Mutating a nanobody against a PTS sugar transporter subunit

The starting design is a nanobody (VHH) of 124 residues, modelled against PTS sugar transporter subunit IIA from Selenomonadaceae. Every structure and binding outcome here is a computer prediction, not a measurement.

Target sequence: MKMIFVANEHLATALQESLAGYFDRPDTAAVDFCYPDHEAGTRRLAKILSEALDRNPAENFLILADTFGSTAYNETSLLLSRTGLSGRAVVVTGMNLPMAIKYYGLKDAVSLGYLHELQEDAAKESYAG

Starting nanobody: QVKLEESGGGLVQAGGSLRLSCAASERIPNTLADAWFRQAPGAEREFVAVITGLGGFTYYADSVKGRFTISRDNAKVTVYLQMNNLKREDTAVYFCAVMLKGRNFVSPEDYNYWGQGTQVTVSS

Numbering runs sequentially along each chain. In the binder's CDR1, Leu32 rests against target Tyr22 and Phe23. In CDR2, Leu54 meets target Leu97, Pro98 and Ile101, Phe57 meets target Pro98 and Lys102, and Tyr59 covers target Leu106, Val110 and Tyr114.

In CDR3, Lys101 lies along target Tyr22 to Asp24, Arg103 hydrogen-bonds to target Tyr104 and the backbone of Asp24 and Arg25, and Val106 touches target Ala109. Binder Phe105 sits among target Phe23, Ile101, Gly105 and Leu106, with a backbone hydrogen bond to that glycine.

All mutations are in the binder. Each candidate is made from, and compared with, the parent sequence, meaning the best design so far.

Q: What does Thr31Val + Asn104Ser do?

A: The predicted effect is neutral, so the parent sequence stays. Position 31 makes no lasting contact either way, and 104 remains peripheral. Binder Arg103 trades its hydrogen bonds for a salt bridge with target Asp24, perhaps an even exchange.

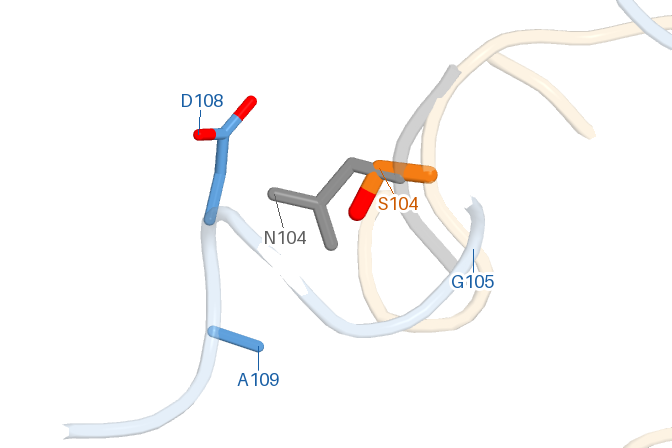
Asn104Ser, with the old side chain gray, the new one orange, and target Gly105, Asp108 and Ala109 blue. Each close-up shows one of several predicted models, with close polar atoms joined by dashes; the discussion ignores those that don't recur across predictions.

Q: How does Gly102Leu + Phe105His fare?

A: It is strongly disfavored by the calculation, which finds no reliable placement. Leucine may crowd target Phe23 and Asp24, and polar histidine may suit phenylalanine's hydrophobic site poorly.

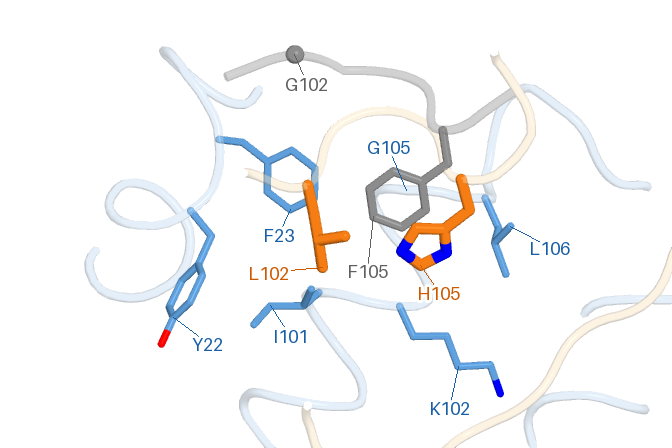
Gly102Leu + Phe105His near target Phe23, Ile101 and Leu106.

Q: What about Phe57Asp + Tyr59Leu?

A: Predicted affinity is lower. Binder Asp57 keeps target Lys102 but loses Pro98, while binder Leu59 keeps target Leu106 but loses Val110 and Tyr114. A negative charge beside lysine apparently cannot make up for the missing rings.

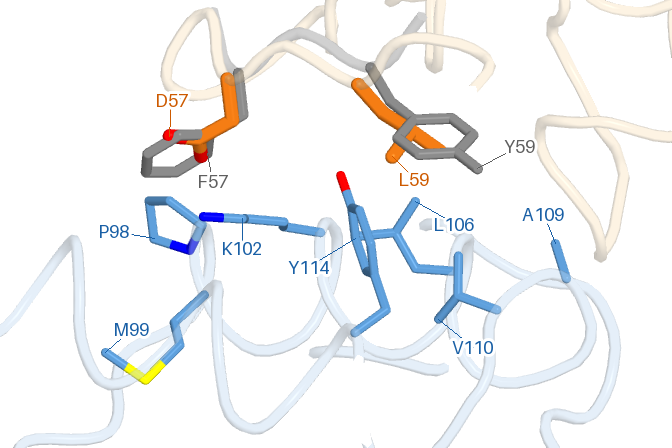
Phe57Asp + Tyr59Leu near target Pro98, Lys102, Leu106 and Tyr114.

Q: What follows from Leu32Asn + Asn104Met?

A: Predicted affinity is higher, and this becomes the parent sequence. Binder Asn32 stays against target Tyr22 and Phe23, adding a hydrogen bond to the tyrosine's backbone. The longer Met104 settles against target Asp108 and Ala109, which asparagine only grazed. Binder Lys101 gains target Gly21, although binder Arg103 loses its hydrogen bonds. Either mutation could supply the gain.

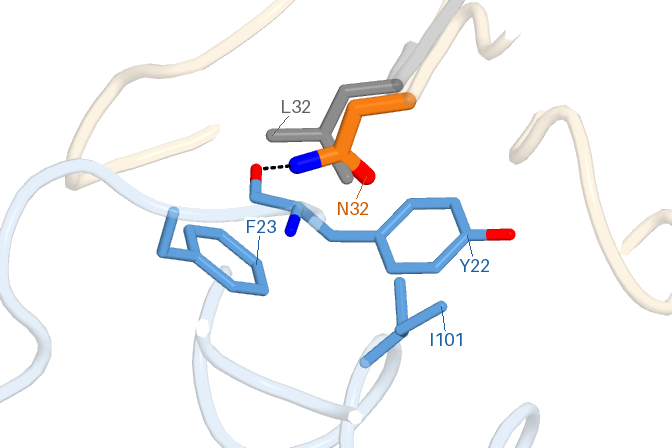
Leu32Asn beside target Tyr22, Phe23 and Ile101.

Q: What happens with Met104Gly + Phe105Leu?

A: The predicted effect is negative. Glycine gives up target Asp108 and Ala109. Leucine preserves the backbone hydrogen bond but loses target Phe23, Ile101 and Lys102, all reached by the parent's ring. Reduced side-chain packing is the likely cost.

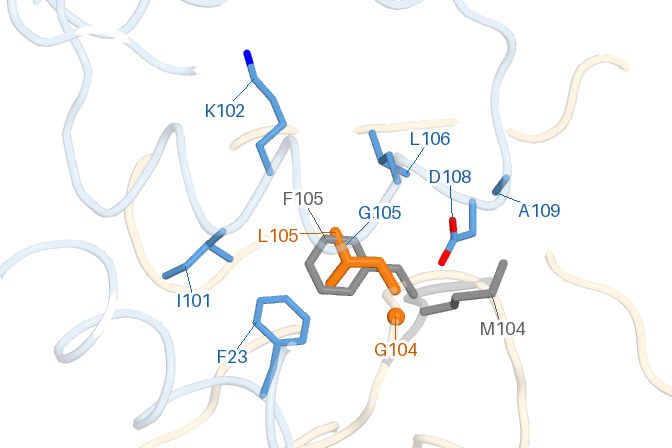
Met104Gly + Phe105Leu near target Phe23, Ile101, Asp108 and Ala109.

Q: And Gly102Phe + Phe105Leu?

A: Predicted affinity is much lower, and the binding position is uncertain. The parent's Gly102 shares a backbone hydrogen bond with target Asp24. A bulky ring might disturb it, compounding the loss of binder Phe105.

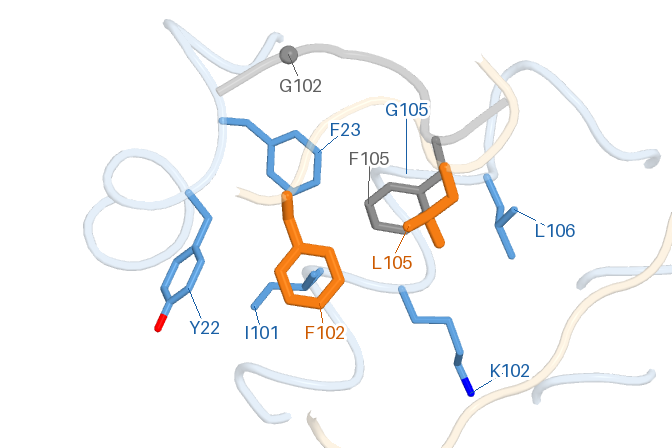
Gly102Phe + Phe105Leu near target Tyr22, Phe23 and Ile101.

Q: How does Met104Leu + Val106Ala compare?

A: The calculation strongly disfavors it and yields no dependable complex. Both original residues touch target Ala109, so branching one and shortening the other may loosen that edge, though this hardly explains so large a drop.

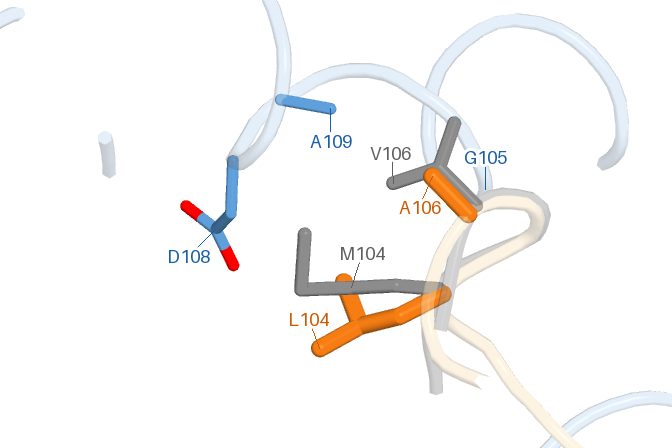
Met104Leu + Val106Ala laid onto the parent's pose, near target Gly105, Asp108 and Ala109.

Q: What would you expect of Leu54Phe + Leu100Phe?

A: The predicted effect is strongly negative. Binder Phe54 retains target Tyr22, Pro98 and Ile101 but loses Leu97. Position 100 still only brushes target Tyr22, and binder Phe57 gains target Leu118. A rigid ring may fit worse than leucine, but these modest shifts leave the size of the loss unexplained.

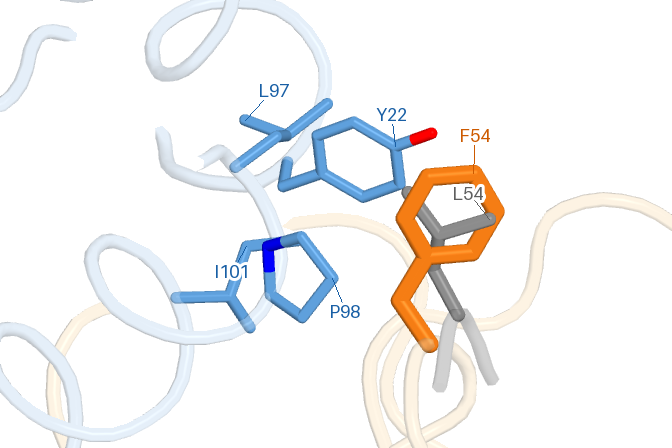
Leu54Phe among target Tyr22, Leu97, Pro98 and Ile101.

Q: Where does Phe57Val + Tyr59Thr lead?

A: To much lower predicted affinity, without a trustworthy arrangement. Short, branched side chains probably cannot span the target surface from Lys102 to Tyr114 as the rings do.

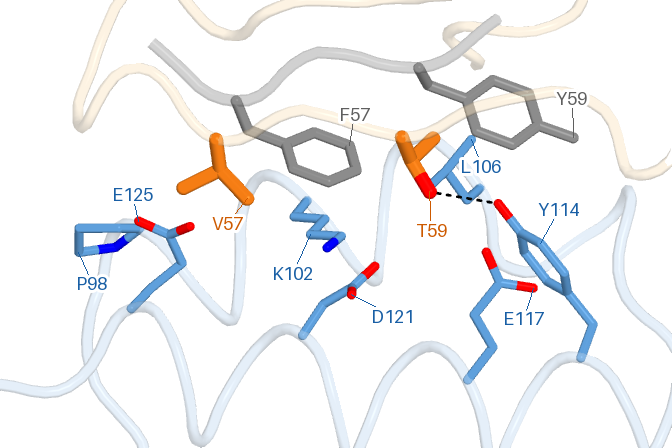
Phe57Val + Tyr59Thr near target Lys102, Leu106 and Tyr114.

Q: What comes of Thr52Val + Gly53Trp?

A: The pair is favored by the calculation and carried forward. Valine, like threonine, only skims target Ile101, and position 53 has no stable contact before or after. Binder Phe57 gains target Leu118, so the loop may be subtly reshaped, but the direct contacts offer no explanation.

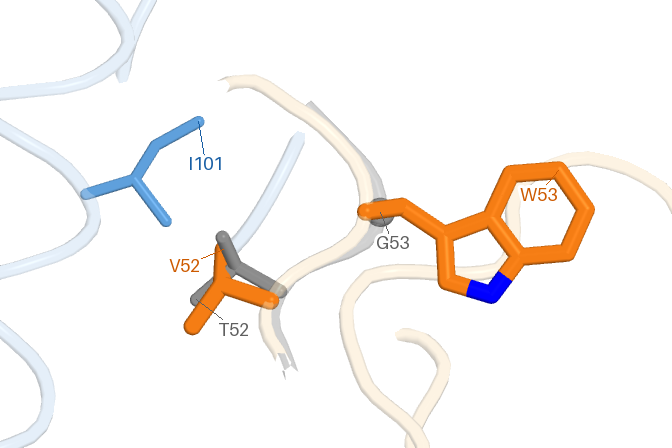
Thr52Val + Gly53Trp with target Ile101.

Q: What does Val52Ile + Arg103Gln bring?

A: Lower predicted affinity. Isoleucine reaches target Lys102, and glutamine hydrogen-bonds to target Tyr104 and the Asp24 backbone, where the parent's arginine makes only glancing contacts. Binder Met104 adds target Gly105 and Leu106. However, binder Phe57 swaps target Leu106 and Leu118 for Pro98, and binder Phe105 loses target Lys102. The lost aromatic packing may outweigh the gains.

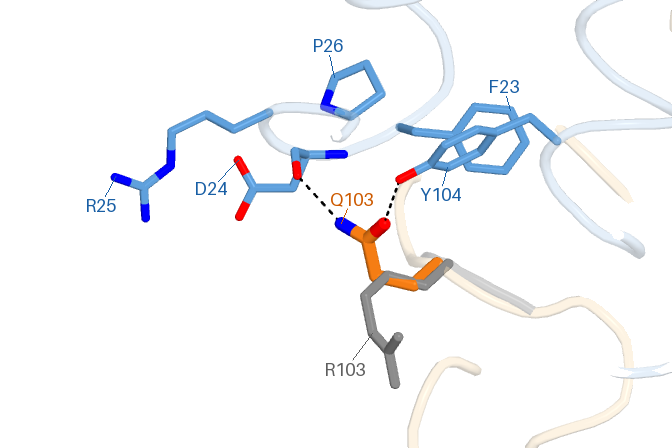
Arg103Gln near target Phe23, Asp24 and Tyr104.

Q: How about Leu54Tyr + Phe105Thr?

A: This candidate is strongly disfavored, with no convincing docked structure. Both mutations bring hydroxyl groups to the hydrophobic surface around target Ile101, and threonine probably leaves much of the ring's space empty.

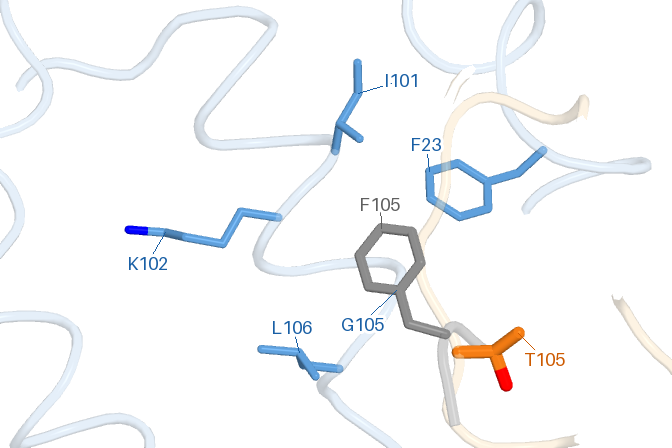
Phe105Thr laid onto the parent's pose, near target Phe23, Ile101 and Leu106.

Q: What is the effect of Phe57Gln + Phe105Met?

A: Predicted affinity falls sharply, and the binder cannot be placed reliably. Both parent rings contact target Lys102 and Leu106, and flexible chains may be poor substitutes for their flat faces.

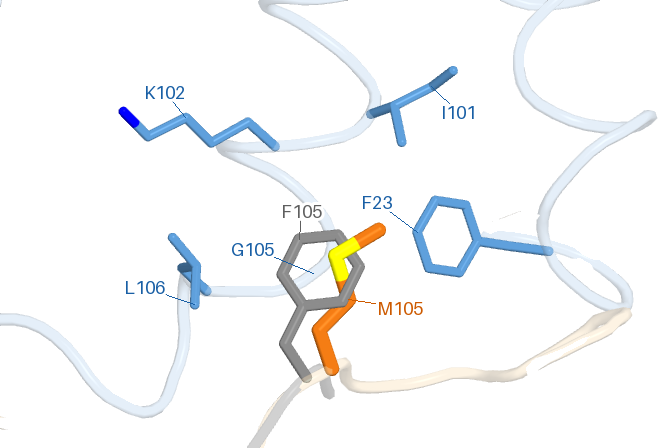
Phe105Met near target Phe23, Lys102 and Leu106.

Q: And Phe57Val + Tyr59Met?

A: The predicted effect is strongly negative, leaving the geometry unresolved. Both replacements are hydrophobic, which suggests that covering target Leu106, Tyr114 and Leu118 also takes size and shape.

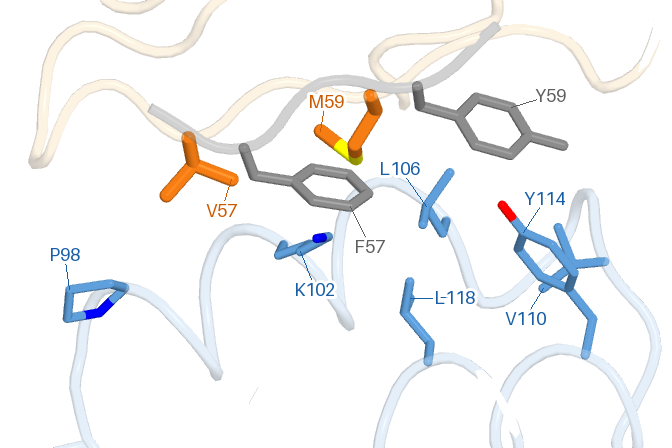
Phe57Val + Tyr59Met near target Leu106, Tyr114 and Leu118.

Q: How does Gly102Tyr + Phe105Thr turn out?

A: The calculation strongly disfavors it, and no clear binding mode emerges. Tyrosine could disrupt the backbone bond to target Asp24, while threonine lacks the reach of the ring beside target Phe23.

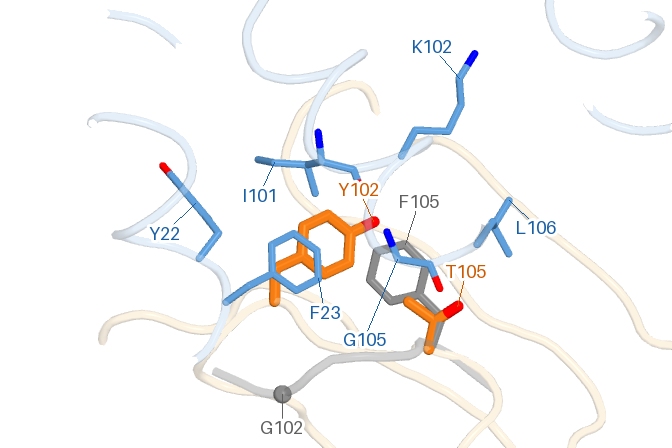
Gly102Tyr + Phe105Thr laid onto the parent's pose, near target Tyr22, Phe23 and Ile101.

Q: What about Gly55Phe + Lys101Tyr?

A: Predicted affinity is far lower, with the complex in doubt. There may be little room where the glycine approaches target Pro98. Replacing lysine also removes a positive charge lying along target Gly21 to Asp24.

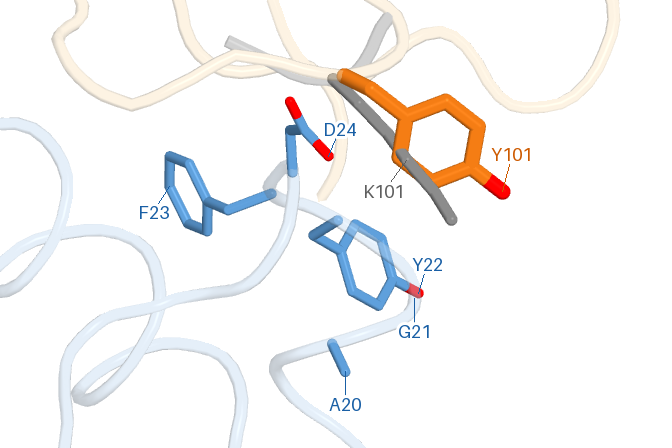
Lys101Tyr beside target Ala20 through Asp24.

Q: What happens with Asn32Tyr + Val52Ile?

A: The predicted effect is strongly negative, and the binder finds no settled position. Tyrosine may be too large to keep asparagine's bond to the target Tyr22 backbone. The isoleucine, near target Ile101, could also contribute.

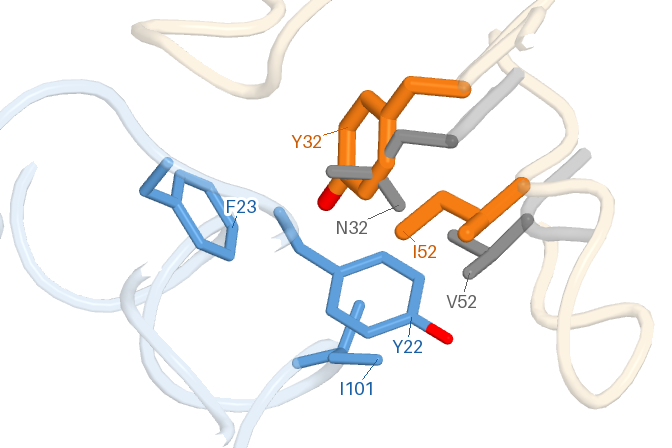
Asn32Tyr + Val52Ile near target Tyr22, Phe23 and Ile101.

Q: How does Ala33Ser + Asp110Ser fare?

A: The predicted effect is positive, and both mutations are kept. Neither position holds a lasting target contact before or after, so contacts do not explain the gain. Altered loop conformation or charge is a possibility.

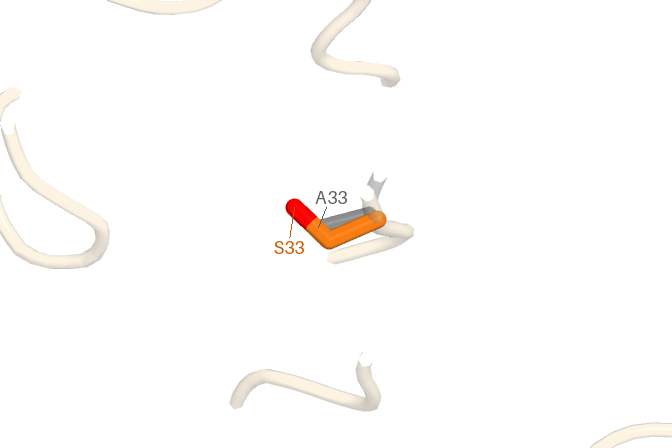
Ala33Ser, with no target residue near enough to draw.

That candidate is the best overall, carrying Leu32Asn + Ala33Ser + Thr52Val + Gly53Trp + Asn104Met + Asp110Ser. Its predicted affinity is far higher than the starting design's, and its interface is modelled with confidence.

Final nanobody: QVKLEESGGGLVQAGGSLRLSCAASERIPNTNSDAWFRQAPGAEREFVAVIVWLGGFTYYADSVKGRFTISRDNAKVTVYLQMNNLKREDTAVYFCAVMLKGRMFVSPESYNYWGQGTQVTVSS

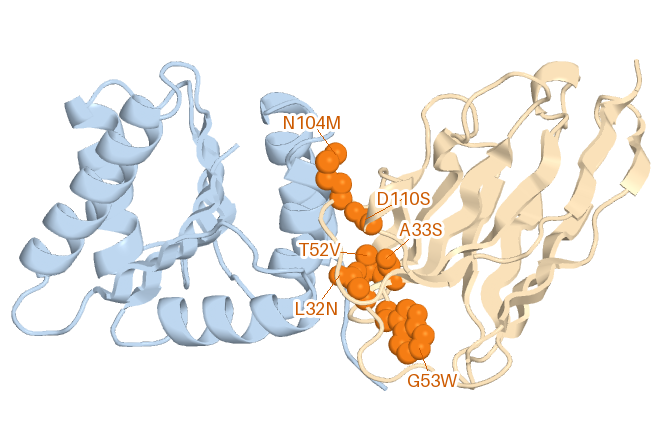
The final complex, with the target pale blue, the binder pale orange, and side chains that differ from the start as orange spheres.

For this target, the predictions favor aromatic rings against the helical surface. Binder Phe105 sits between target Phe23, Ile101, Lys102 and Leu106, binder Phe57 meets target Lys102, Leu106 and Leu118, and binder Tyr59 covers target Leu106, Val110 and Tyr114. Nonaromatic hydrophobic residues surround them: binder Val52 and Leu54 by target Ile101, and binder Met104 and Val106 by target Ala109. Along target Gly21 to Asp24, the favored binder offers Asn32 and Gly102 for hydrogen bonds to the backbone, with the long Lys101 alongside.

The calculation disfavors candidates that replace those rings, put bulky residues at binder positions 32, 54, 55, 101 or 102, or trim positions 104 and 106. Because mutations came in pairs, each single-position preference is an inference. Extra hydrogen bonds do not assure higher predicted affinity, while changes outside the contact surface can raise it when the aromatic core is preserved.